# Mutating an antibody Fv against a DUF3247 protein

The target is a DUF3247 domain-containing protein from Rhodanobacteraceae.

Target sequence (residues written without a prefix): MSKQAPRICTTDADVGRLETLISQLPAHGRVVLSLRNGTTYTGVVKVRASTQVFRDPQGEEGINAVITLESPAAPHGAWNLWLDQVEHVEHLDSGLGGEN

Starting Fv (H: for heavy, L: for light, each numbered sequentially): VH: QVQLQQSGPGLVKPSQTLSLTCTVAGGSISSGDYSWSWIRQPAGKGLEWIGRIFYDGSTDYNPSLKSRVTISVDTSKNQFSLRLSSVTAEDTAVYYCARVFGGYGNPLPGFDVWGKGTTVTVSS VL: AIRMTQSPSSLSASVGDRVTITCQASQDVLGSLNWYQQKPGKAPKLLIYVANRLHTGVPSRFSGSGFGTDFTFTISSLQPEDIATYYCQQDWDLPFTFGQGTKLEIK

Co-folded model of the target and the binder:
């Protein structure tokens, strides 16, 4: 029985992009995520995400992943975001005070 | 272009309840893209966040005011409202409604749209 | 609640000067720090969000930097219309809190 997602990735390129994003989001990483719609989410990665099989609203199977960012100001203390919507990851720990 | 239109009385007697309403024009309060806050500023002083409400009615309040504050939403009127009970002279301030800048479900990137403010005086 | 302390509380500068205002949080707010401009009798106006990102329509002479607890707001070349009070604000933890403000005047 497949879990539901609002969107799925079905091409090797799109699935590869999800895996690249996952590699940038280690547990306990302090990040700012920029989504495709221009919104941003600041938080601490709770656990490394993994790709899973989901069904979209049309019943088609594909791949997606959920990232959980802990943030005290978020509803219930965390953001749960679909990785297919993430455009950019900024690492706050590695960028502190002029690191590349 | 979204605008926040404030209404409500500017004079309130001590021990009564302050009620203010903010109407969203040029946009929809039912959108999950934003949260809606009340913020106040006593004359010549800094800003104090009172609380926020989301489109689904969930709220967060400043602990300093939590026992006296209620924020509500009426999606059919495209409005959200503030009630602050048991007011004293210390509640005299300009009250602003404001929207959080950002997209779906994210209340955090900053207050990008503000109402013009309502001056509220608590006096006998 | 996270206390935000701005420095200085007021300053005077000449047109064309570089102006720097600092903001210190009592606890780590990561990059969740915003800057606002407020002119007398008006609502605050968002200038910078997430420490260093310019809000739409904000002139490039405004900038922000910092992470964690120490943040800086800079006007690279002060213009007459920049006379205002400036506030930092953290949105990392509830309740959201503002700095006490920095009043900027022209000499």
């Amino acid at each position: 029985m497949s879990k539901q997602a609002p969107r799925i990735c079905t091409t090797d390129a799109d699935v590869g992009r999800l895996e690249t994003l996952i590699s940038q989001l280690p547990a306990h990483g302090r990040v700012v995520l920029s989504l495709r719609n221009g919104t941003t989410y600041t938080g601490v990665v709770k656990v490394r995400a993994s790709t899973q099989v989901f069904r979209d609203p049309q019943g088609e199977e594909g791949i997606n992943a959920v990232i959980t960012l802990e943030s005290p100001a978020a509803p219930h203390g965390a953001w749960n975001l679909w990785l297919d919507q993430v455009e950019h990851v900024e690492h706050l720990d590695s960028g502190l005070g002029g690191e590349n | 272009q979204v605008q926040l239109q404030q209404s409500g009385p500017g004079l309130v007697k001590p021990s009564q309840t302050l009620s203010l309403t903010c109407t969203v024009a040029g946009g929809s309060i039912s959108s999950g893209d934003y949260s809606w806050s009340w913020i106040r500023q006593p004359a010549g002083k800094g800003l104090e966040w009172i609380g926020r409400i989301f489109y689904d009615g969930s709220t967060d309040y400043n602990p300093s005011l939590k026992s006296r504050v209620t924020i509500s939403v009426d999606t059919s009127k495209n409005q959200f409202s503030l009630r602050l009970s048991s007011v004293t002279a210390e509640d005299t301030a300009v009250y602003y409604c404001a929207r959080v800048f950002g997209g779906y479900g994210n209340p955090l990137p900053g207050f990008d749209v503000w109402g013009k403010g309502t001056t509220v005086t608590v006096s006998s | 609640a996270i206390r935000m302390t701005q420095s200085p509380s007021s300053l005077s500068a000449s047109v064309g000067d570089r102006v720097t205002i600092t903001c210190q949080a009592s606890q780590d707010v990561l990059g969740s720090l915003n800057w606002y401009q407020q002119k007398p009798g008006k609502a605050p106006k968002l200038l910078i969000y997430v420490a260093n990102r310019l809000h739409t329509g904000v002139p490039s002479r405004f900038s922000g930097s910092g992470f964690g607890t120490d943040f800086t707001f800079t006007i690279s070349s002060l213009q007459p219309e920049d006379i205002a009070t400036y506030y930092c604000q953290q949105d990392w933890d509830l309740p959201f809190t503002f700095g006490q403000g920095t009043k900027l005047e022209i000499k």

All structures and binding outcomes here are computational estimates, and none has been measured.

## Step 1: L:R53S+L:D91I+L:W92H

The predicted verdict on L:R53S+L:D91I+L:W92H is a severely impaired binder. In CDR-L2, L:R53 hydrogen-bonds to target S34 and forms a salt bridge with E90. In CDR-L3, L:D91 grazes A73, while L:W92 covers T42, G43, S71 and P72 and shares a backbone hydrogen bond with A73. Shrinking the arginine and tryptophan plausibly costs both charge pairing and surface, but the variant cannot be placed reliably and no mutation is isolated.

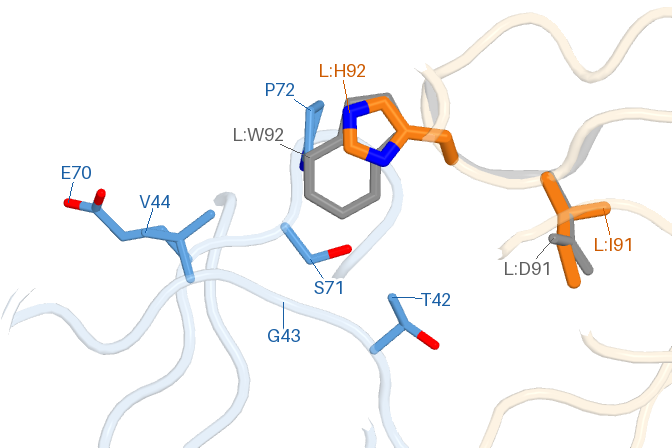
L:W92H and L:D91I overlaid on the earlier pose, with old side chains gray, new ones orange, and target T42, G43, V44, E70, S71 and P72 blue. These views use one predicted model apiece and draw its polar contacts as dashes; some don't hold up in repeat predictions, and the text doesn't count them.

## Step 2: H:F54H+L:S32A+L:D91T

H:F54H+L:S32A+L:D91T makes the starting design bind far worse in the prediction. H:F54 in CDR-H2 rests against P75, a typical aromatic-proline pairing that the more polar histidine may weaken. L:S32 and L:D91 only brush T42 and A73, respectively. The new binding mode is uncertain, and any of the three could be responsible.

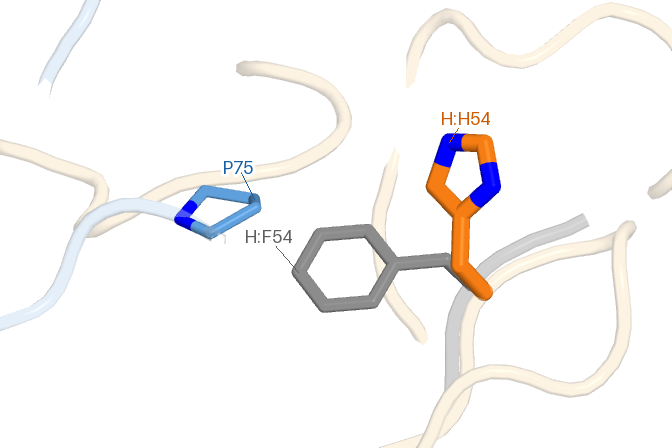
H:F54H overlaid on the earlier pose beside target P75.

## Step 3: H:G103A+L:R53F

As a result of H:G103A+L:R53F, predicted affinity decreases. H:G103 in CDR-H3 has no consistent target contact to lose, whereas phenylalanine cannot reproduce the polar bonds of L:R53 with S34 and E90. Alanine could also restrict the loop, and there is no trustworthy structure to settle the question.

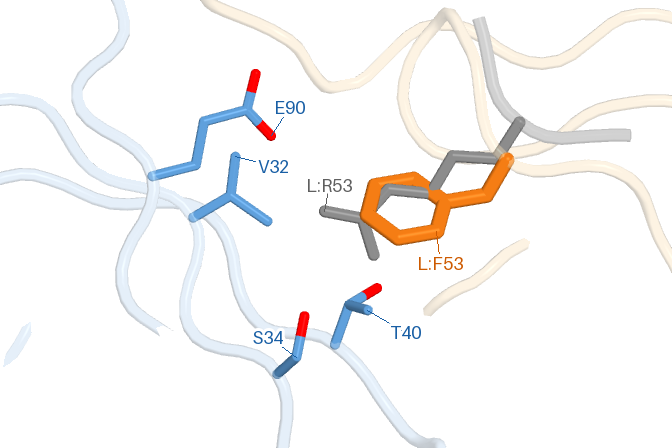
L:R53F with target V32, S34, T40 and E90.

## Step 4: L:G31I+L:D93Y

The model suggests that L:G31I+L:D93Y leaves affinity higher than before, so this becomes the working design. In CDR-L1, L:G31 hardly reaches target L92, but isoleucine lies against both V32 and L92, a good hydrophobic match. L:Y93 keeps the aspartate's contact with P72, now through a ring. Either mutation could supply the gain. Elsewhere, L:W92 adds V44, H:L108 trades A73 for T39, and L:V50 leaves V32.

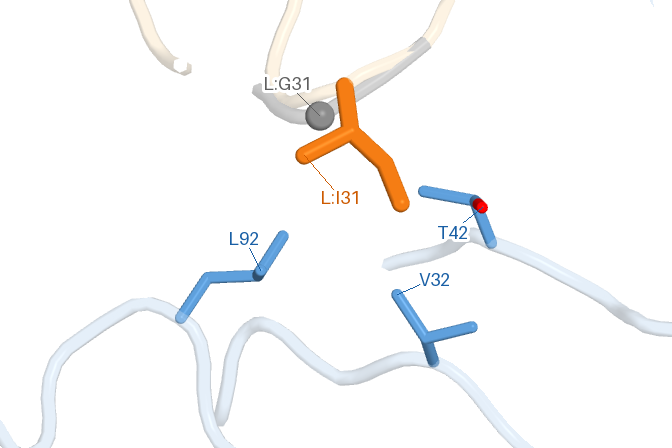
L:G31I with target V32, T42 and L92.

## Step 5: L:L30R

Following L:L30R, predicted affinity drops sharply relative to the working design. This CDR-L1 leucine nestles among target R30, T42 and L92. Arginine would put a positive charge beside R30 and remove a compact hydrophobic group. Both could hurt, although the variant has no dependable pose to check.

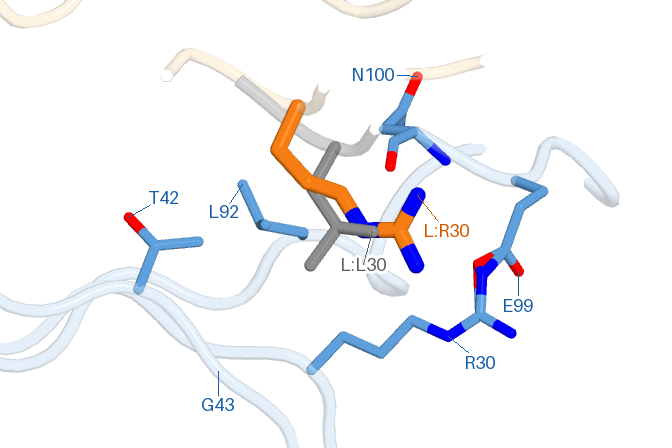
L:L30R with target R30, T42, G43, L92, E99 and N100.

## Step 6: H:L108F

All told, H:L108F is expected to bind about as well as the working design, and it is not kept. Leucine and phenylalanine at this CDR-H3 position both lean on T39. The ring apparently fits but finds no additional partner.

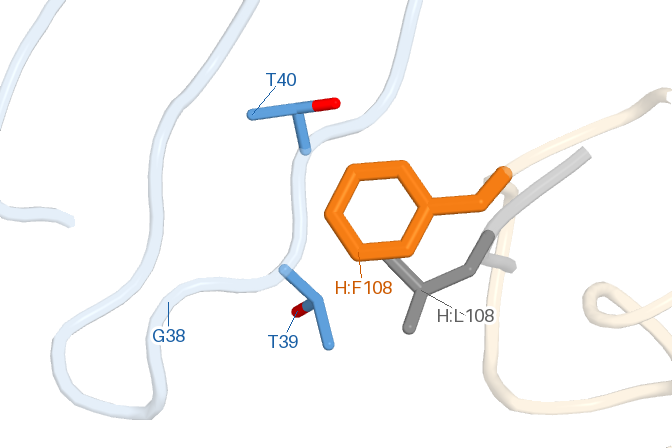
H:L108F with target G38, T39 and T40.

## Step 7: H:Y104N

For H:Y104N, the computed verdict is a roughly equivalent binder, so tyrosine stays. Its CDR-H3 contact with P75 gives way to an asparagine that merely skims target L35 and Y41. New packing elsewhere may compensate: H:N106 with Y41, L:V50 with V32, and framework L:F67 with target L92.

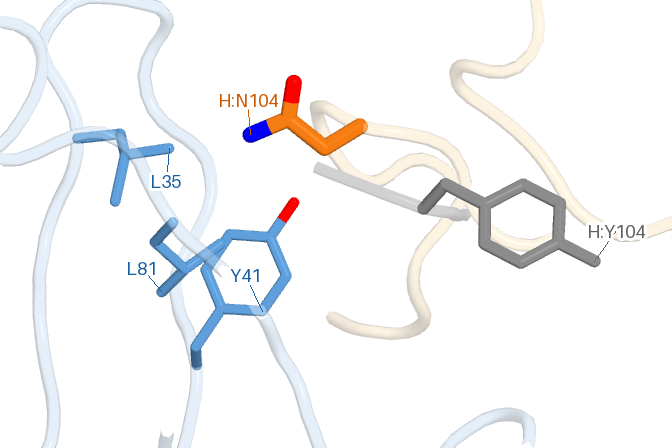
H:Y104N with target L35, Y41 and L81, the old binder overlaid on the new pose.

## Step 8: H:N106L

H:N106L makes the modelled Fv bind worse. The CDR-H3 asparagine sits at the fringe of N37, T39 and Y41, whereas leucine packs against Y41 and makes a backbone hydrogen bond to it. That looks attractive locally, but H:L108 loses T39. Perhaps the loop pays elsewhere for the new contact.

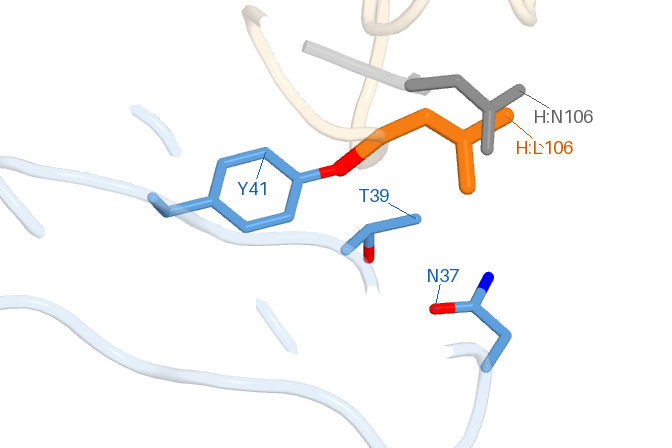
H:N106L with target N37, T39 and Y41.

## Step 9: L:L30Q

With L:L30Q, computed affinity decreases. Glutamine retains the packing against R30 and adds a hydrogen bond to it, but gives up T42 and target L92. L:W92 also loses V44, although H:N106 gains Y41 and L:V50 regains V32. Together with step 5, this suggests that leucine's hydrophobic fit is worth more here than a polar bond.

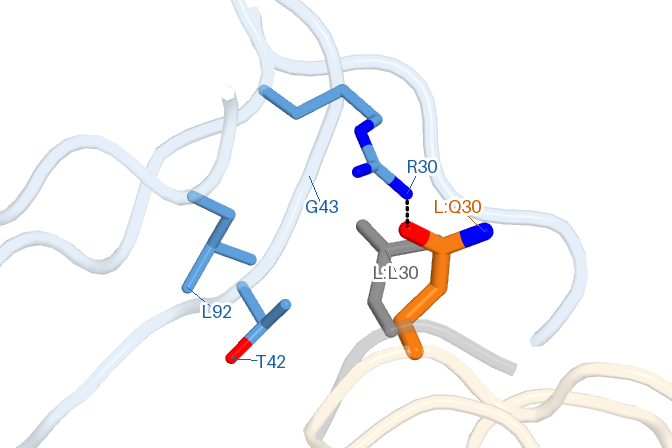
L:L30Q with target R30, T42, G43 and L92.

## Step 10: L:S32M

The model puts affinity higher after L:S32M, which is carried forward. Serine in CDR-L1 scarcely reaches T42, while the longer, flexible methionine settles against it. L:F67 also picks up target L92. Threonine offers a methyl group, so better nonpolar coverage of this strand is a reasonable explanation.

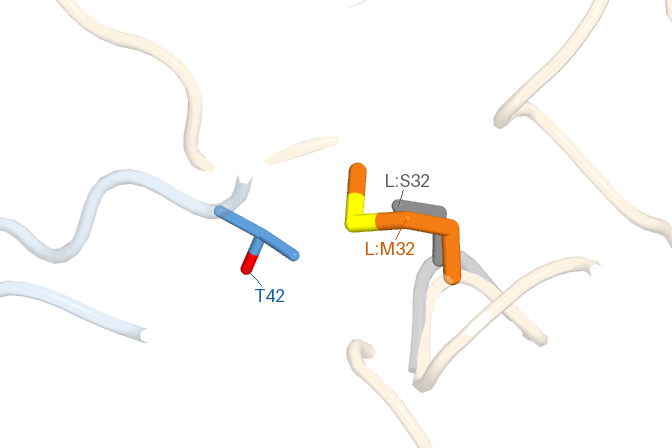
L:S32M with target T42.

## Step 11: H:P109Q

Following H:P109Q, predicted affinity rises over that of the working design, and glutamine is kept. Neither residue at this CDR-H3 position holds a steady target contact, so the effect is probably indirect, perhaps through releasing proline's backbone constraint. H:L108 regains A73, L:L30 adds G43 and L:I31 adds T42, while H:P107 loses W79 and L:F67 loses target L92.

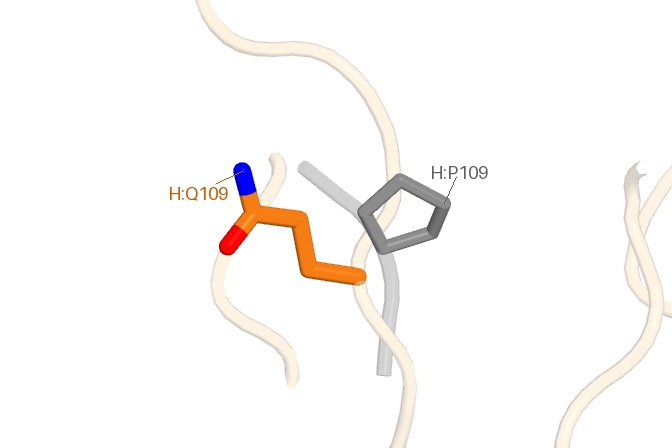
H:P109Q, with no target residue near enough to draw.

## Step 12: H:N106V+L:D28Y+L:I31H

Overall, H:N106V+L:D28Y+L:I31H is predicted to bind more weakly. Tyrosine removes the salt bridge between L:D28 and R30. Histidine exchanges the packing of L:I31 against target V32, T42 and L92 for a hydrogen bond to T42. L:L30 loses T42, G43 and L92, though L:F67 recovers the last. H:V106 stays as marginal to Y41 and W79 as asparagine, so CDR-L1 is the likelier source of trouble, although no mutation is isolated.

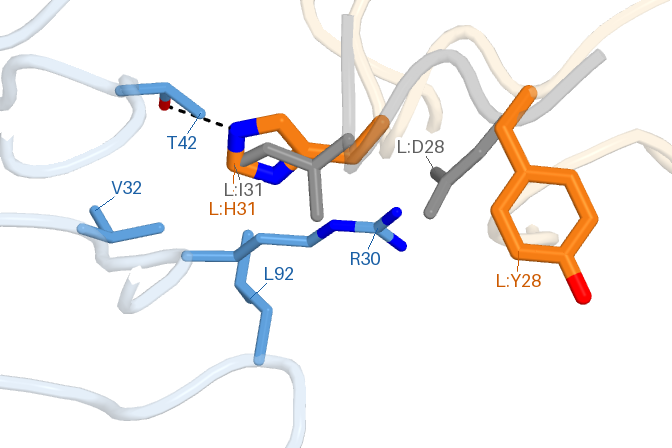
L:I31H and L:D28Y with target R30, V32, T42 and L92.

## Step 13: H:R52H+H:P107W+L:W92Y

H:R52H+H:P107W+L:W92Y comes out of the prediction as a greatly impaired binder. H:R52 in CDR-H2 hydrogen-bonds to the A73 backbone, H:P107 in CDR-H3 lies along T39, T40 and Y41, and L:W92 bridges the T42 strand and the P72 loop. All three change shape at once and no reliable complex emerges, so the loss cannot be apportioned.

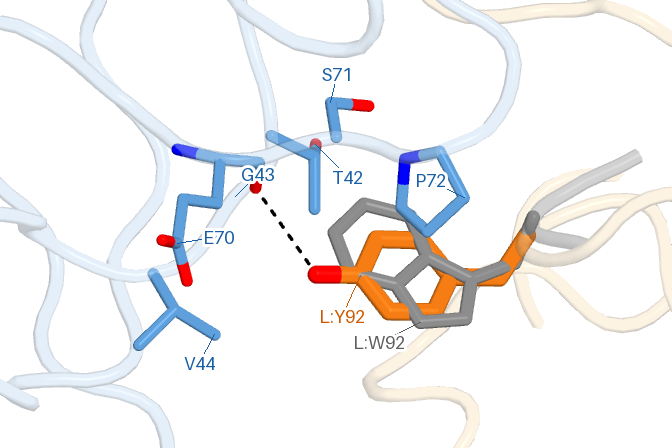
L:W92Y with target T42, G43, V44, E70, S71 and P72.

## Step 14: H:R52F

H:R52F alone makes predicted binding far worse. Phenylalanine has no side-chain donor to replace arginine's hydrogen bond to the A73 backbone, and it only grazes that residue. This suggests the bond is an important anchor on the target loop.

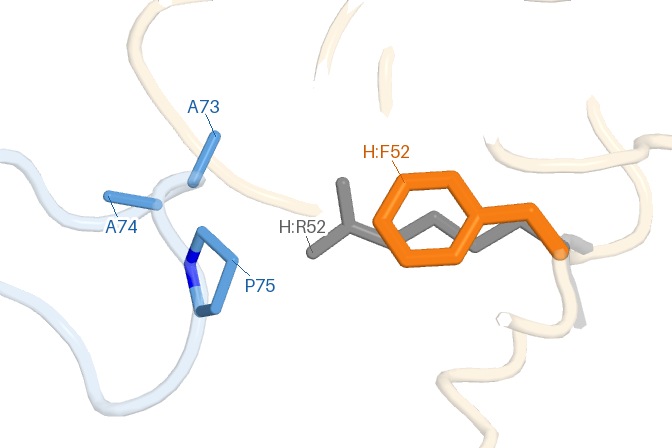
H:R52F with target A73, A74 and P75.

## Step 15: H:V100G+H:F101G+H:N106T

As a result of H:V100G+H:F101G+H:N106T, modelled affinity increases, and all three join the working design. H:100 and H:101 have no persistent target contact before or after, and threonine, like asparagine, only brushes Y41 and W79. H:L108 gains W79 and L:F67 regains target L92, while L:L30 loses G43 and L:I31 loses T42 and L92. CDR-H3 may settle differently, but these contacts do not clearly explain the gain.

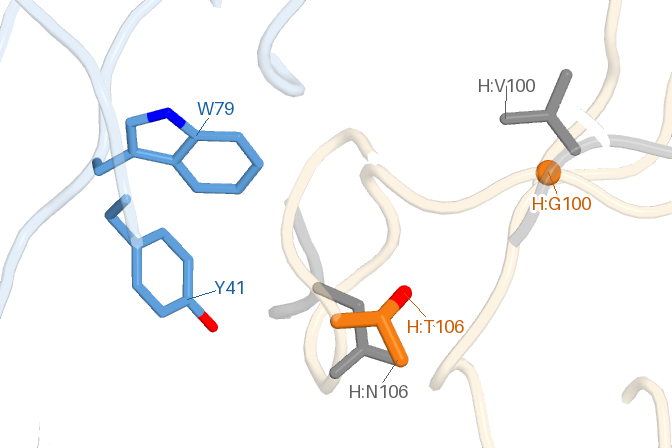
H:N106T and H:V100G with target Y41 and W79.

## Step 16: H:G103V

The model suggests that H:G103V leaves affinity lower than before. Both residues make only glancing contact with P75 and W79, but H:P107 trades T40 for W79 and H:L108 loses W79. A branched side chain may disturb a loop shape that glycine allows, which would also be consistent with step 3.

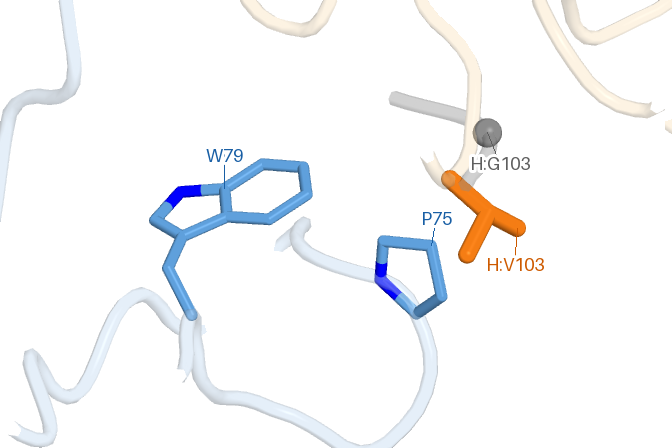
H:G103V with target P75 and W79.

## Step 17: H:G102S

After H:G102S, expected affinity falls far below that of the working design. This CDR-H3 glycine skims P75 and W79. Serine adds faint contact with A73 and A74, and L:I31 regains T42. Nothing there explains so large a loss, though tight space or a backbone geometry that needs glycine could.

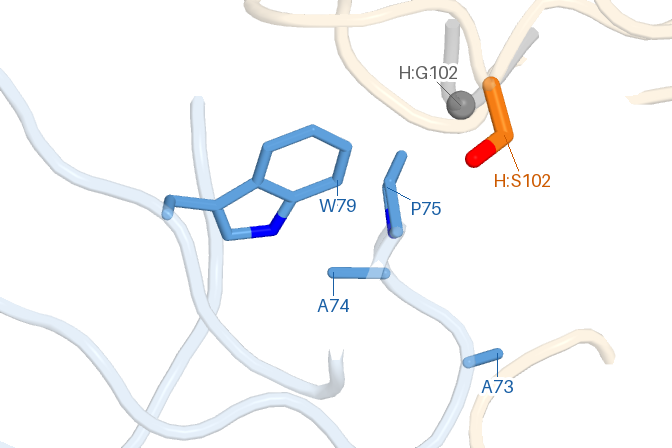
H:G102S with target A73, A74, P75 and W79.

## Step 18: H:L108P

On balance, H:L108P is predicted to bind much the same, and leucine is retained. Proline keeps the W79 contact and drops A73. As in step 6, the position seems tolerant of different nonpolar shapes.

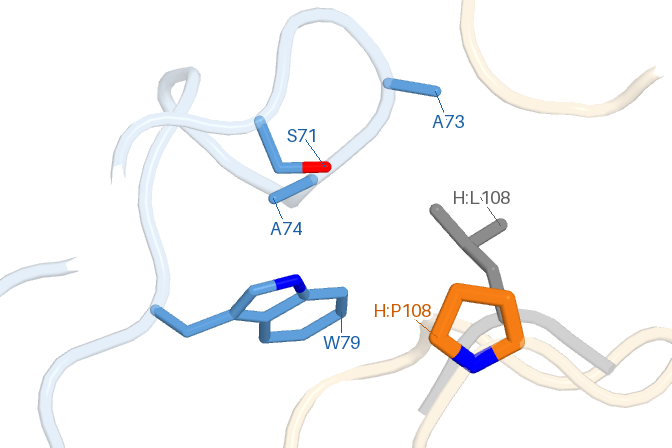
H:L108P with target S71, A73, A74 and W79.

## The resulting design and what the predictions favor

The best design is the one from step 15, carrying H:V100G+H:F101G+H:N106T+H:P109Q and L:G31I+L:S32M+L:D93Y. It is predicted to bind far better than the start, with a confidently modelled interface.

Final sequence: VH: QVQLQQSGPGLVKPSQTLSLTCTVAGGSISSGDYSWSWIRQPAGKGLEWIGRIFYDGSTDYNPSLKSRVTISVDTSKNQFSLRLSSVTAEDTAVYYCARGGGGYGTPLQGFDVWGKGTTVTVSS VL: AIRMTQSPSSLSASVGDRVTITCQASQDVLIMLNWYQQKPGKAPKLLIYVANRLHTGVPSRFSGSGFGTDFTFTISSLQPEDIATYYCQQDWYLPFTFGQGTKLEIK

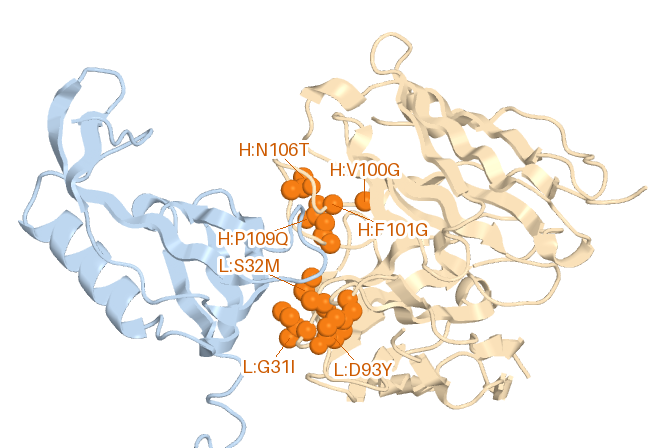
The final complex, with the target pale blue, the binder pale orange and side chains that differ from the start as orange spheres.

The predictions favor gripping the target loop from S71 to P75 together with the neighboring strands. On the loop, that means arginine at H:52 for the A73 backbone, rings against the prolines (H:F54 on P75, L:W92 and L:Y93 on P72), and nonpolar L:L94 and L:F96 around A73. Of these, only H:52 is tested alone.

On the strands, they favor hydrophobic L:L30, L:I31 and L:M32 over target V32, T42 and L92, with acidic L:D28 beside R30 and H:P107 along T39 to Y41. L:R53 ends up against T40, so its original salt bridge appears dispensable, even though both variants replacing it fare worse.

In CDR-H3, the predictions prefer glycine at H:102 and H:103 and glutamine over proline at H:109, while H:108 accepts several nonpolar residues. They argue against polar replacements at L:30, phenylalanine at H:52 and leucine at H:106. Be wary of a new hydrogen bond that comes at the expense of existing packing, since that trade accompanies weaker predicted binding in steps 8, 9 and 12.